# Exploring side-chain swaps in a minibinder against a Phenylobacterium SMI1/KNR4 protein

The target is an SMI1/KNR4 family protein from Phenylobacterium sp., or possibly one domain of it.

Target sequence: MKPAALALQRFADKWGDPDLLPELVDSGDLAITEHRMGRRFPEAYVHAVTLVGLPLPTLSLSNSLIEADADASDIEAFFTPEEITAGLNAHRTAATPAAFVAFASDSCGDRYGFLCTPGNGARPAEGAVFQMDHETGEVTDVADSFLDWLLDYNQIAFVHFDEA

Starting minibinder: MSKYTDKEIEKIERLAKKLVRLMEELYPEEAEEFEKELEEYIEEKMKDPDITAKDLLRAMLQFYAESLKELKEKRKNQ

Predicted structure:
Amino acid sequence: MKPAALALQRFADKWGDPDLLPELVDSGDLAITEHRMGRRFPEAYVHAVTLVGLPLPTLSLSNSLIEADADASDIEAFFTPEEITAGLNAHRTAATPAAFVAFASDSCGDRYGFLCTPGNGARPAEGAVFQMDHETGEVTDVADSFLDWLLDYNQIAFVHFDEA
Amino acid sequence: MSKYTDKEIEKIERLAKKLVRLMEELYPEEAEEFEKELEEYIEEKMKDPDITAKDLLRAMLQFYAESLKELKEKRKNQ
Repeated sequence: MKPAALALQRFADKWGDPDLLPELVDSGDLAITEHRMGRRFPEAYVHAVTLVGLPLPTLSLSNSLIEADADASDIEAFFTPEEITAGLNAHRTAATPAAFVAFASDSCGDRYGFLCTPGNGARPAEGAVFQMDHETGEVTDVADSFLDWLLDYNQIAFVHFDEA
Repeated sequence: MSKYTDKEIEKIERLAKKLVRLMEELYPEEAEEFEKELEEYIEEKMKDPDITAKDLLRAMLQFYAESLKELKEKRKNQ
């Protein structure tokens, strides 16, 4: 298992509901998404989501971020291929790079994604993660790679939240 | 003049939005009242000059947990 897949598995184990398995991603469905958008995801992302699936974080992530006084956002959802396709134009403005493709969102509606390469080139091994502001459509760099983005969350000390 | 930074205000607003959406998923009929109660709770807590943004965020999570407990007990007693 490549490092990003191991990191995504640890993210799912640490922040997800133990009673809910991550939703698996079919590689064929991702390929259809890449074809429709004319761009390719980094290999690290494709490998991770097709082997591990899409985690669904719980309030323990939110609680842990509060206790750590962390600046990282409380990730709410990782998008399915169908959701990626359906959301390609969501919140885009003239400030939004055409290459930006979101793979996740947080509780404010901000999105997290890659500046994806054109589909006629070699697939990159990794890609920096950007945050898109849901109000302005502007993107800012938040991690040097998908692996580093996951490690930023996995390094936060776990503080359980009991929902009752 | 707010005693909290813009970033702290953003964290409070983000958490409130998340808790309301979670309540809508679990108890959609009670979610509107929960949102109103949470907003009033936050406003009341912010009157305390000594409460920090971190204290408020903790209190909001605790308020959500207590609201869920009350709703679960109400449904058991019906």

All structures and binding outcomes here came from computer predictions rather than laboratory measurements.

## 1. Lys54→Tyr

Lys54, in the binder's third helix, lay against the target's Ile66 and Glu67 and hydrogen-bonded to the Glu67 backbone. Swapping it for tyrosine was expected to reduce affinity sharply, so the starting design remained the current lead.

Tyrosine touched the same residues and still hydrogen-bonded to Glu67, though the binder's Lys11 lost its salt bridge to target Asp71. Removing a positive charge beside this acidic surface may have contributed.

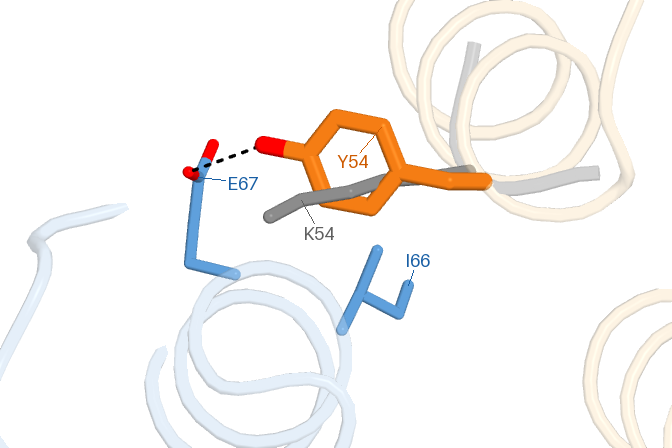
Lys54→Tyr beside target Ile66 and Glu67, with the old side chain in gray, the new one in orange and target residues in blue. Throughout, dashed lines are the polar contacts of just the one model drawn; only those that persist from model to model count as bonds in the text.

## 2. Leu57→Gln + Leu68→Tyr

In the same helix, Leu57 rested on the target's Ile66 and Leu68 on its Glu163. The double swap scored above the starting design and became the current lead.

Gln57 stayed against Ile66, while Tyr68 only grazed Glu163. The binder's Ala65 gained contact with target Phe161, and its Arg14 lost a salt bridge to target Asp106. These mixed changes did not explain the gain, and neither swap could be credited alone.

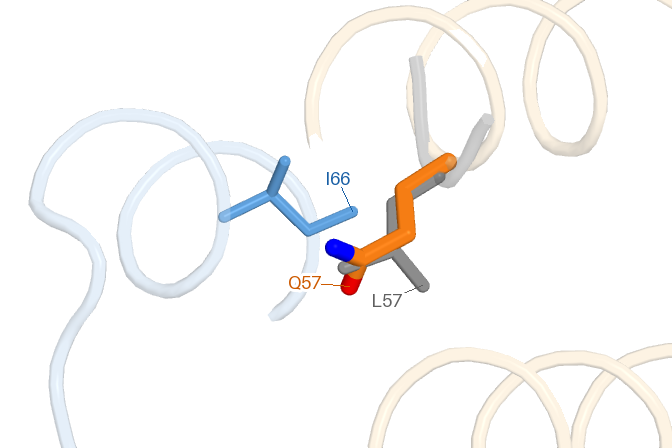
Leu57→Gln next to target Ile66.

## 3. Lys7→Arg

Lys7, in the binder's first helix, leaned on the target's Asp71 and formed a salt bridge with it. Arginine here was expected to enhance affinity and was carried forward.

Arg7 kept that bridge and also reached target Asp69, pairing with its carboxylate and hydrogen-bonding to its backbone. The binder's Arg14 regained its bridge to Asp106. Arginine's broad guanidinium group can engage several acceptors at once, which probably suited this acidic loop.

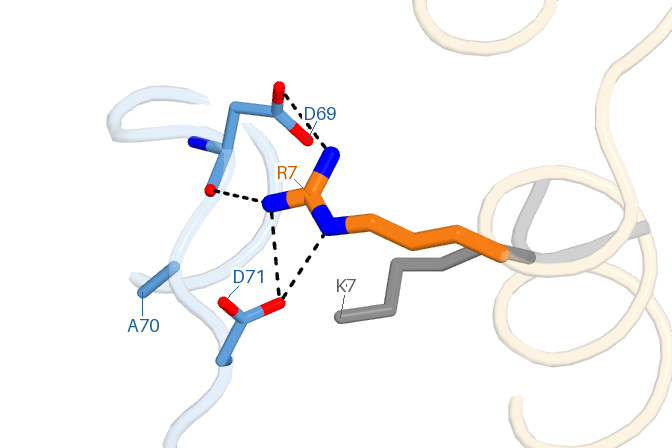
Lys7→Arg with target Asp69, Ala70 and Asp71.

## 4. Lys17→Ala

Farther along the first helix, Lys17 lay against the target's Cys108. The alanine variant scored about level with the current lead and was not kept.

Ala17 had no lasting contact with the target, and the binder's Lys69 came away from target Ala164. Lysine at position 17 apparently contributed little.

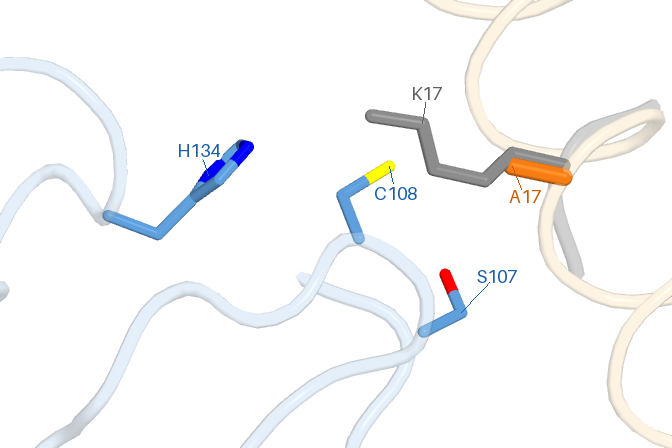
Lys17→Ala near target Ser107, Cys108 and His134.

## 5. Glu10→Lys + Lys17→Phe

The binder's Glu10 had no persistent target contact in the current lead, while Lys17 touched target Cys108. Together these swaps were expected to enhance affinity, and both entered the current lead.

Phe17 settled against Cys108, and Lys10 found no stable partner. An aromatic ring may suit cysteine better than lysine does. Reversing the charge at position 10 may also have helped, since Glu10 sat near target Asp110 in the starting design. The trial could not separate these possibilities.

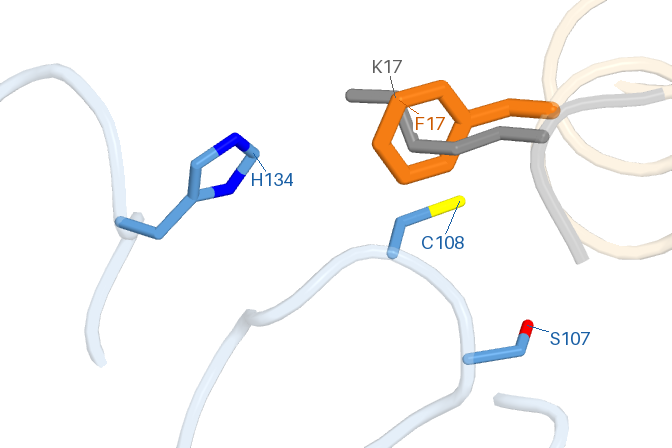
Lys17→Phe near target Ser107, Cys108 and His134.

## 6. Arg58→Tyr

Arg58, in the binder's third helix, formed a salt bridge with the target's Glu67. With tyrosine in its place, the design scored far below the current lead and was dropped.

Tyr58 made no sustained contact with the target. A neutral ring could not replace the charge pairing, a likely reason for the decline.

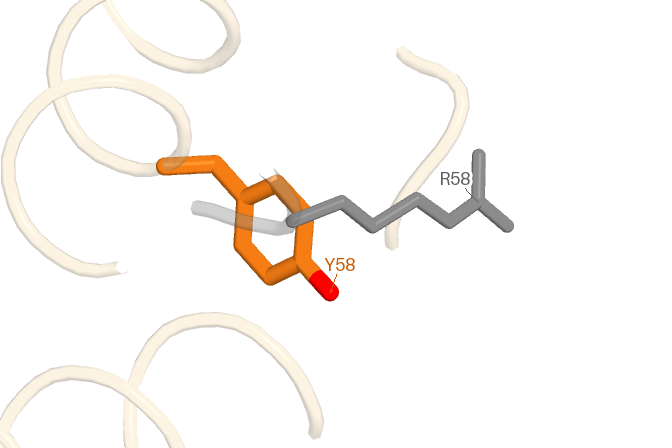
Arg58→Tyr, with the old binder overlaid on the new pose and no target residue near enough to draw.

## 7. Gln57→Leu + Tyr68→Lys

The binder's Gln57 rested on target Ile66, and Tyr68 brushed target Glu163. This pair of swaps was expected to reduce affinity greatly, so neither was retained.

Leu57 still touched Ile66, but Lys68 did not engage the target, despite the acidic residues in that region. Binder Arg14 and Leu61 gained contacts with target Ser73 and Ser62, respectively. Meanwhile, binder Lys18 left target Asp74 and Arg21 lost its bridge to target Glu76. Those distant losses may have mattered, though either swap could have caused them.

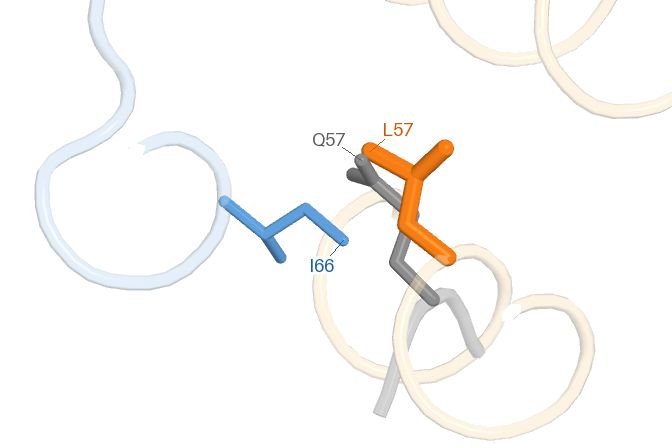
Gln57→Leu beside target Ile66.

## 8. Lys54→Arg

The binder's Lys54 still lay across target Ile66 and Glu67, bonding to the latter's backbone. Arginine scored below the current lead, and lysine stayed.

Arg54 preserved the backbone bond and the Ile66 contact but leaned on target Asp69 instead of Glu67. Since the charge was unchanged, shape probably mattered too: slender lysine seemed to fit better than either arginine or tyrosine.

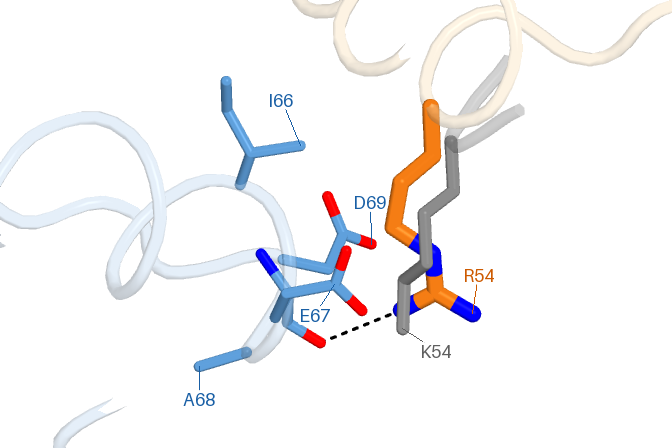
Lys54→Arg with target Ile66, Glu67, Ala68 and Asp69.

## 9. Lys11→Leu + Lys72→Ile

Lys11, in the binder's first helix, formed a salt bridge with target Asp69 and hydrogen bonds to the backbone of Asp69 and Ala70. Lys72, in the third helix, only skimmed target Ala164. The combination was expected to reduce affinity substantially and was discarded.

Leu11 lost its hold on the loop, while Ile72 remained at the fringe of Ala164. New contacts from binder Arg7, Arg14 and Lys18 did not compensate. Position 11 was the likelier cause, because leucine's side chain offers neither charge nor hydrogen-bond donors.

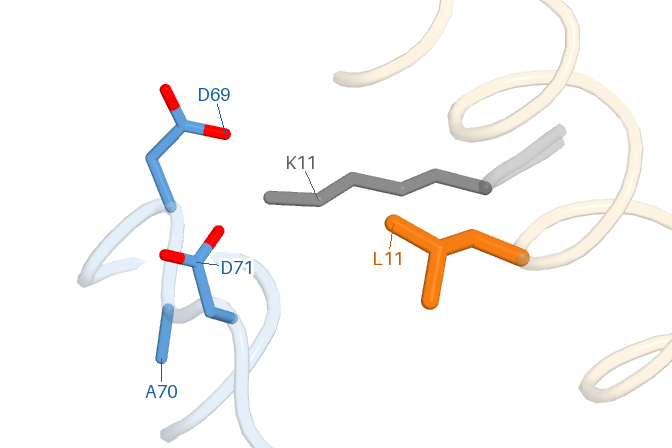
Lys11→Leu beside target Asp69, Ala70 and Asp71.

## 10. Arg7→Lys + Gln57→Ser

The binder's Arg7 bridged target Asp69 and Asp71 and bonded to the Asp69 backbone, while Gln57 touched target Ile66. The resulting design scored far below the current lead and was set aside.

Lys7 engaged only Asp71, and Ser57 stayed against Ile66. Losing the Asp69 interactions fitted the preference for arginine in trial 3, but the shorter side chain at position 57 may have shared responsibility.

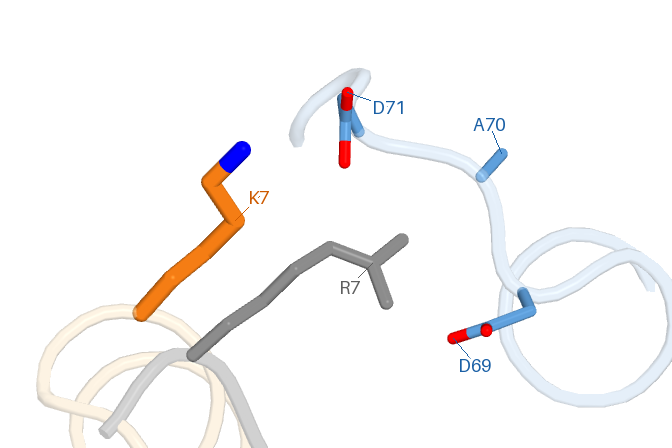
Arg7→Lys with target Asp69, Ala70 and Asp71.

## 11. Lys11→Tyr + Lys72→His

The binder's Lys11 gripped the target loop at Asp69 and Ala70, whereas Lys72 had only a glancing contact with target Ala164. A large reduction in affinity was expected from these swaps, leaving the current lead in place.

Tyr11 merely brushed target Asp71 and Ala72, and His72 had no consistent contact. Binder Phe17 also left target Cys108, and Arg21 lost its hydrogen bond to the target's Ser107 backbone, although binder Lys18 and Leu19 now met target Leu59. As in trial 9, losing lysine's polar interactions at position 11 was a plausible cause.

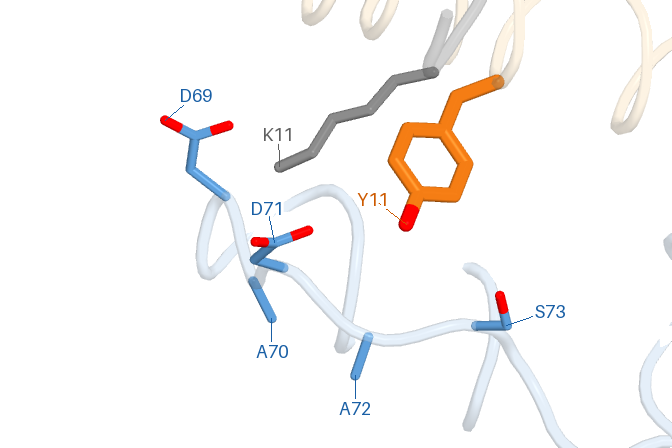
Lys11→Tyr alongside the target stretch from Asp69 to Ser73.

## 12. Lys72→Val

Here the binder's Lys72, at the edge of target Ala164, was swapped alone. Affinity was expected to remain about the same, and valine was not adopted.

Val72 made no lasting contact, while binder Tyr68 came to rest on Ala164. This tolerance pointed toward position 11 as the main problem in trials 9 and 11, although isoleucine and histidine were never tried alone at position 72.

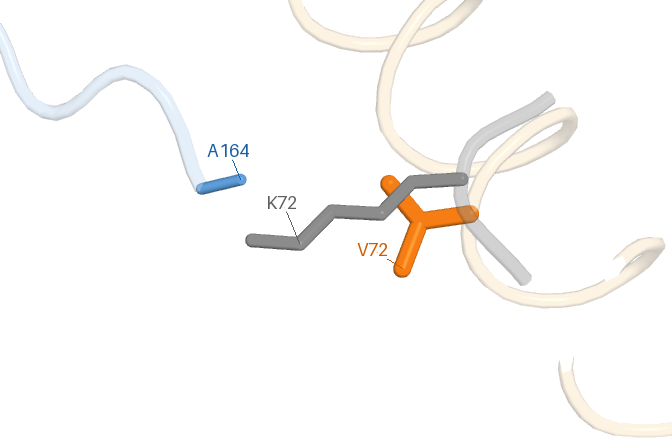
Lys72→Val near target Ala164.

## 13. Arg14→Trp

Arg14, in the binder's first helix, formed salt bridges with target Asp106 and Asp110 and lay against Cys108. Tryptophan scored far below the current lead and was rejected.

The indole ring covered target Ser107 and Cys108, and binder Lys18 and Leu19 gained contact with target Leu59. The added packing apparently could not make up for leaving the aspartates without their positive partner.

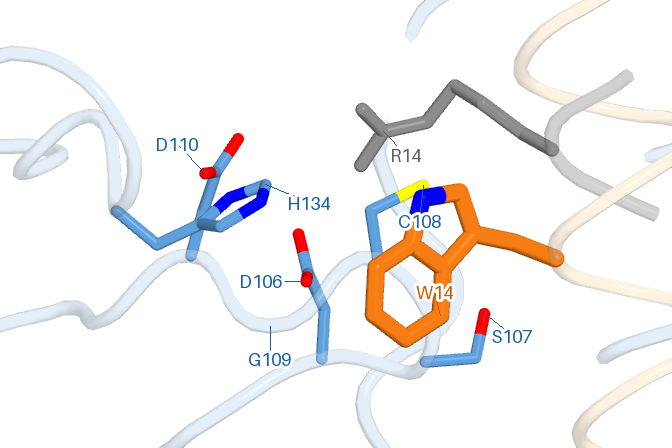
Arg14→Trp with the target stretch from Asp106 to Asp110, and His134.

## 14. Arg58→Lys

The binder's Arg58 was paired with target Glu67. The lysine variant scored roughly even with the current lead, so arginine remained.

Lys58 preserved the salt bridge and also lay against Glu67, while binder Lys54 lost contact with target Ile66. Taken with trial 6, this suggested that positive charge mattered more here than which basic residue supplied it.

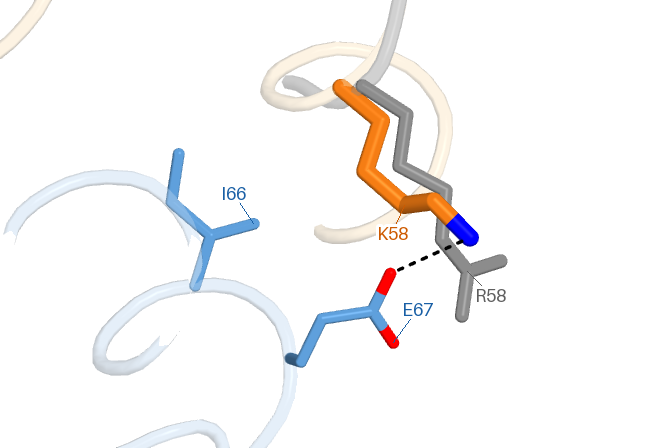
Arg58→Lys beside target Ile66 and Glu67.

## 15. Arg14→Phe + Arg21→His

The binder's Arg14 bridged target Asp106 and Asp110 and touched Cys108. Two helical turns away, Arg21 paired with target Glu76 and bonded to the Ser107 backbone. Swapping both was expected to reduce affinity steeply, and the current lead stood.

Phe14 rested on target Ser73, Asp106 and Cys108, while His21 made only a hydrogen bond to Glu76. Both positions lost their salt bridges, which probably drove the decline. Trial 13 suggested that an aromatic at position 14 could be enough, so the effect of His21 remained uncertain.

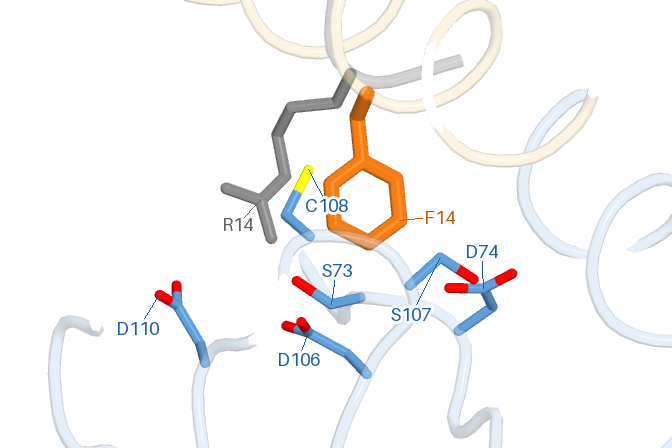
Arg14→Phe with target Ser73, Asp74, Asp106, Ser107, Cys108 and Asp110.

## What the predictions favored

The best design came from trial 5 and carried Lys7→Arg + Glu10→Lys + Lys17→Phe + Leu57→Gln + Leu68→Tyr. It scored far above the starting design, with a confidently predicted interface.

Final minibinder: MSKYTDREIKKIERLAFKLVRLMEELYPEEAEEFEKELEEYIEEKMKDPDITAKDLQRAMLQFYAESYKELKEKRKNQ

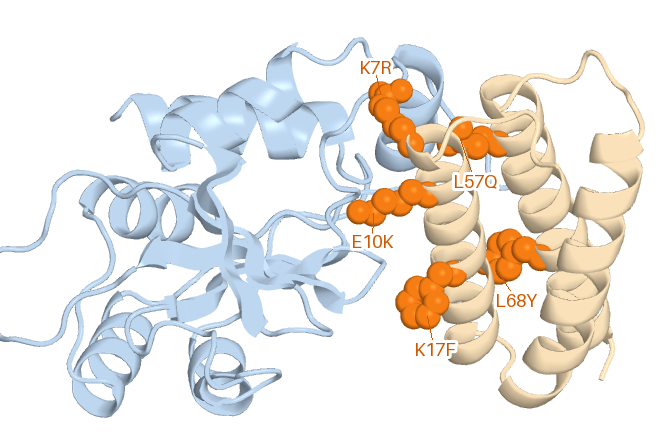
The final complex, with the target in pale blue, the binder in pale orange and side chains that differ from the start as orange spheres.

The predictions favored positive side chains along the binder's first helix, facing the target's acidic loops. Arg7 and Lys11 held the loop from Asp69 to Asp71, and Arg14 paired with Asp106 and Asp110. Lys18 and Arg21 met target Asp74 and Glu76, though neither was tested alone.

In the binder's third helix, position 54 favored lysine beside target Ile66 and Glu67, while position 58 accepted either lysine or arginine opposite Glu67. The binder's Leu61, Tyr64 and Ala65, never swapped, supplied nonpolar packing around target Leu59 and Phe161. Phe17 on target Cys108, Gln57 on target Ile66, Lys10 and Tyr68 all arrived in favorable pairs, so their individual value was unresolved. Position 72 appeared to matter little.

The predictions chiefly argued against trading the binder's charged anchors at positions 11, 14, 54 and 58 for aromatic or aliphatic side chains, even when the replacement still touched the target.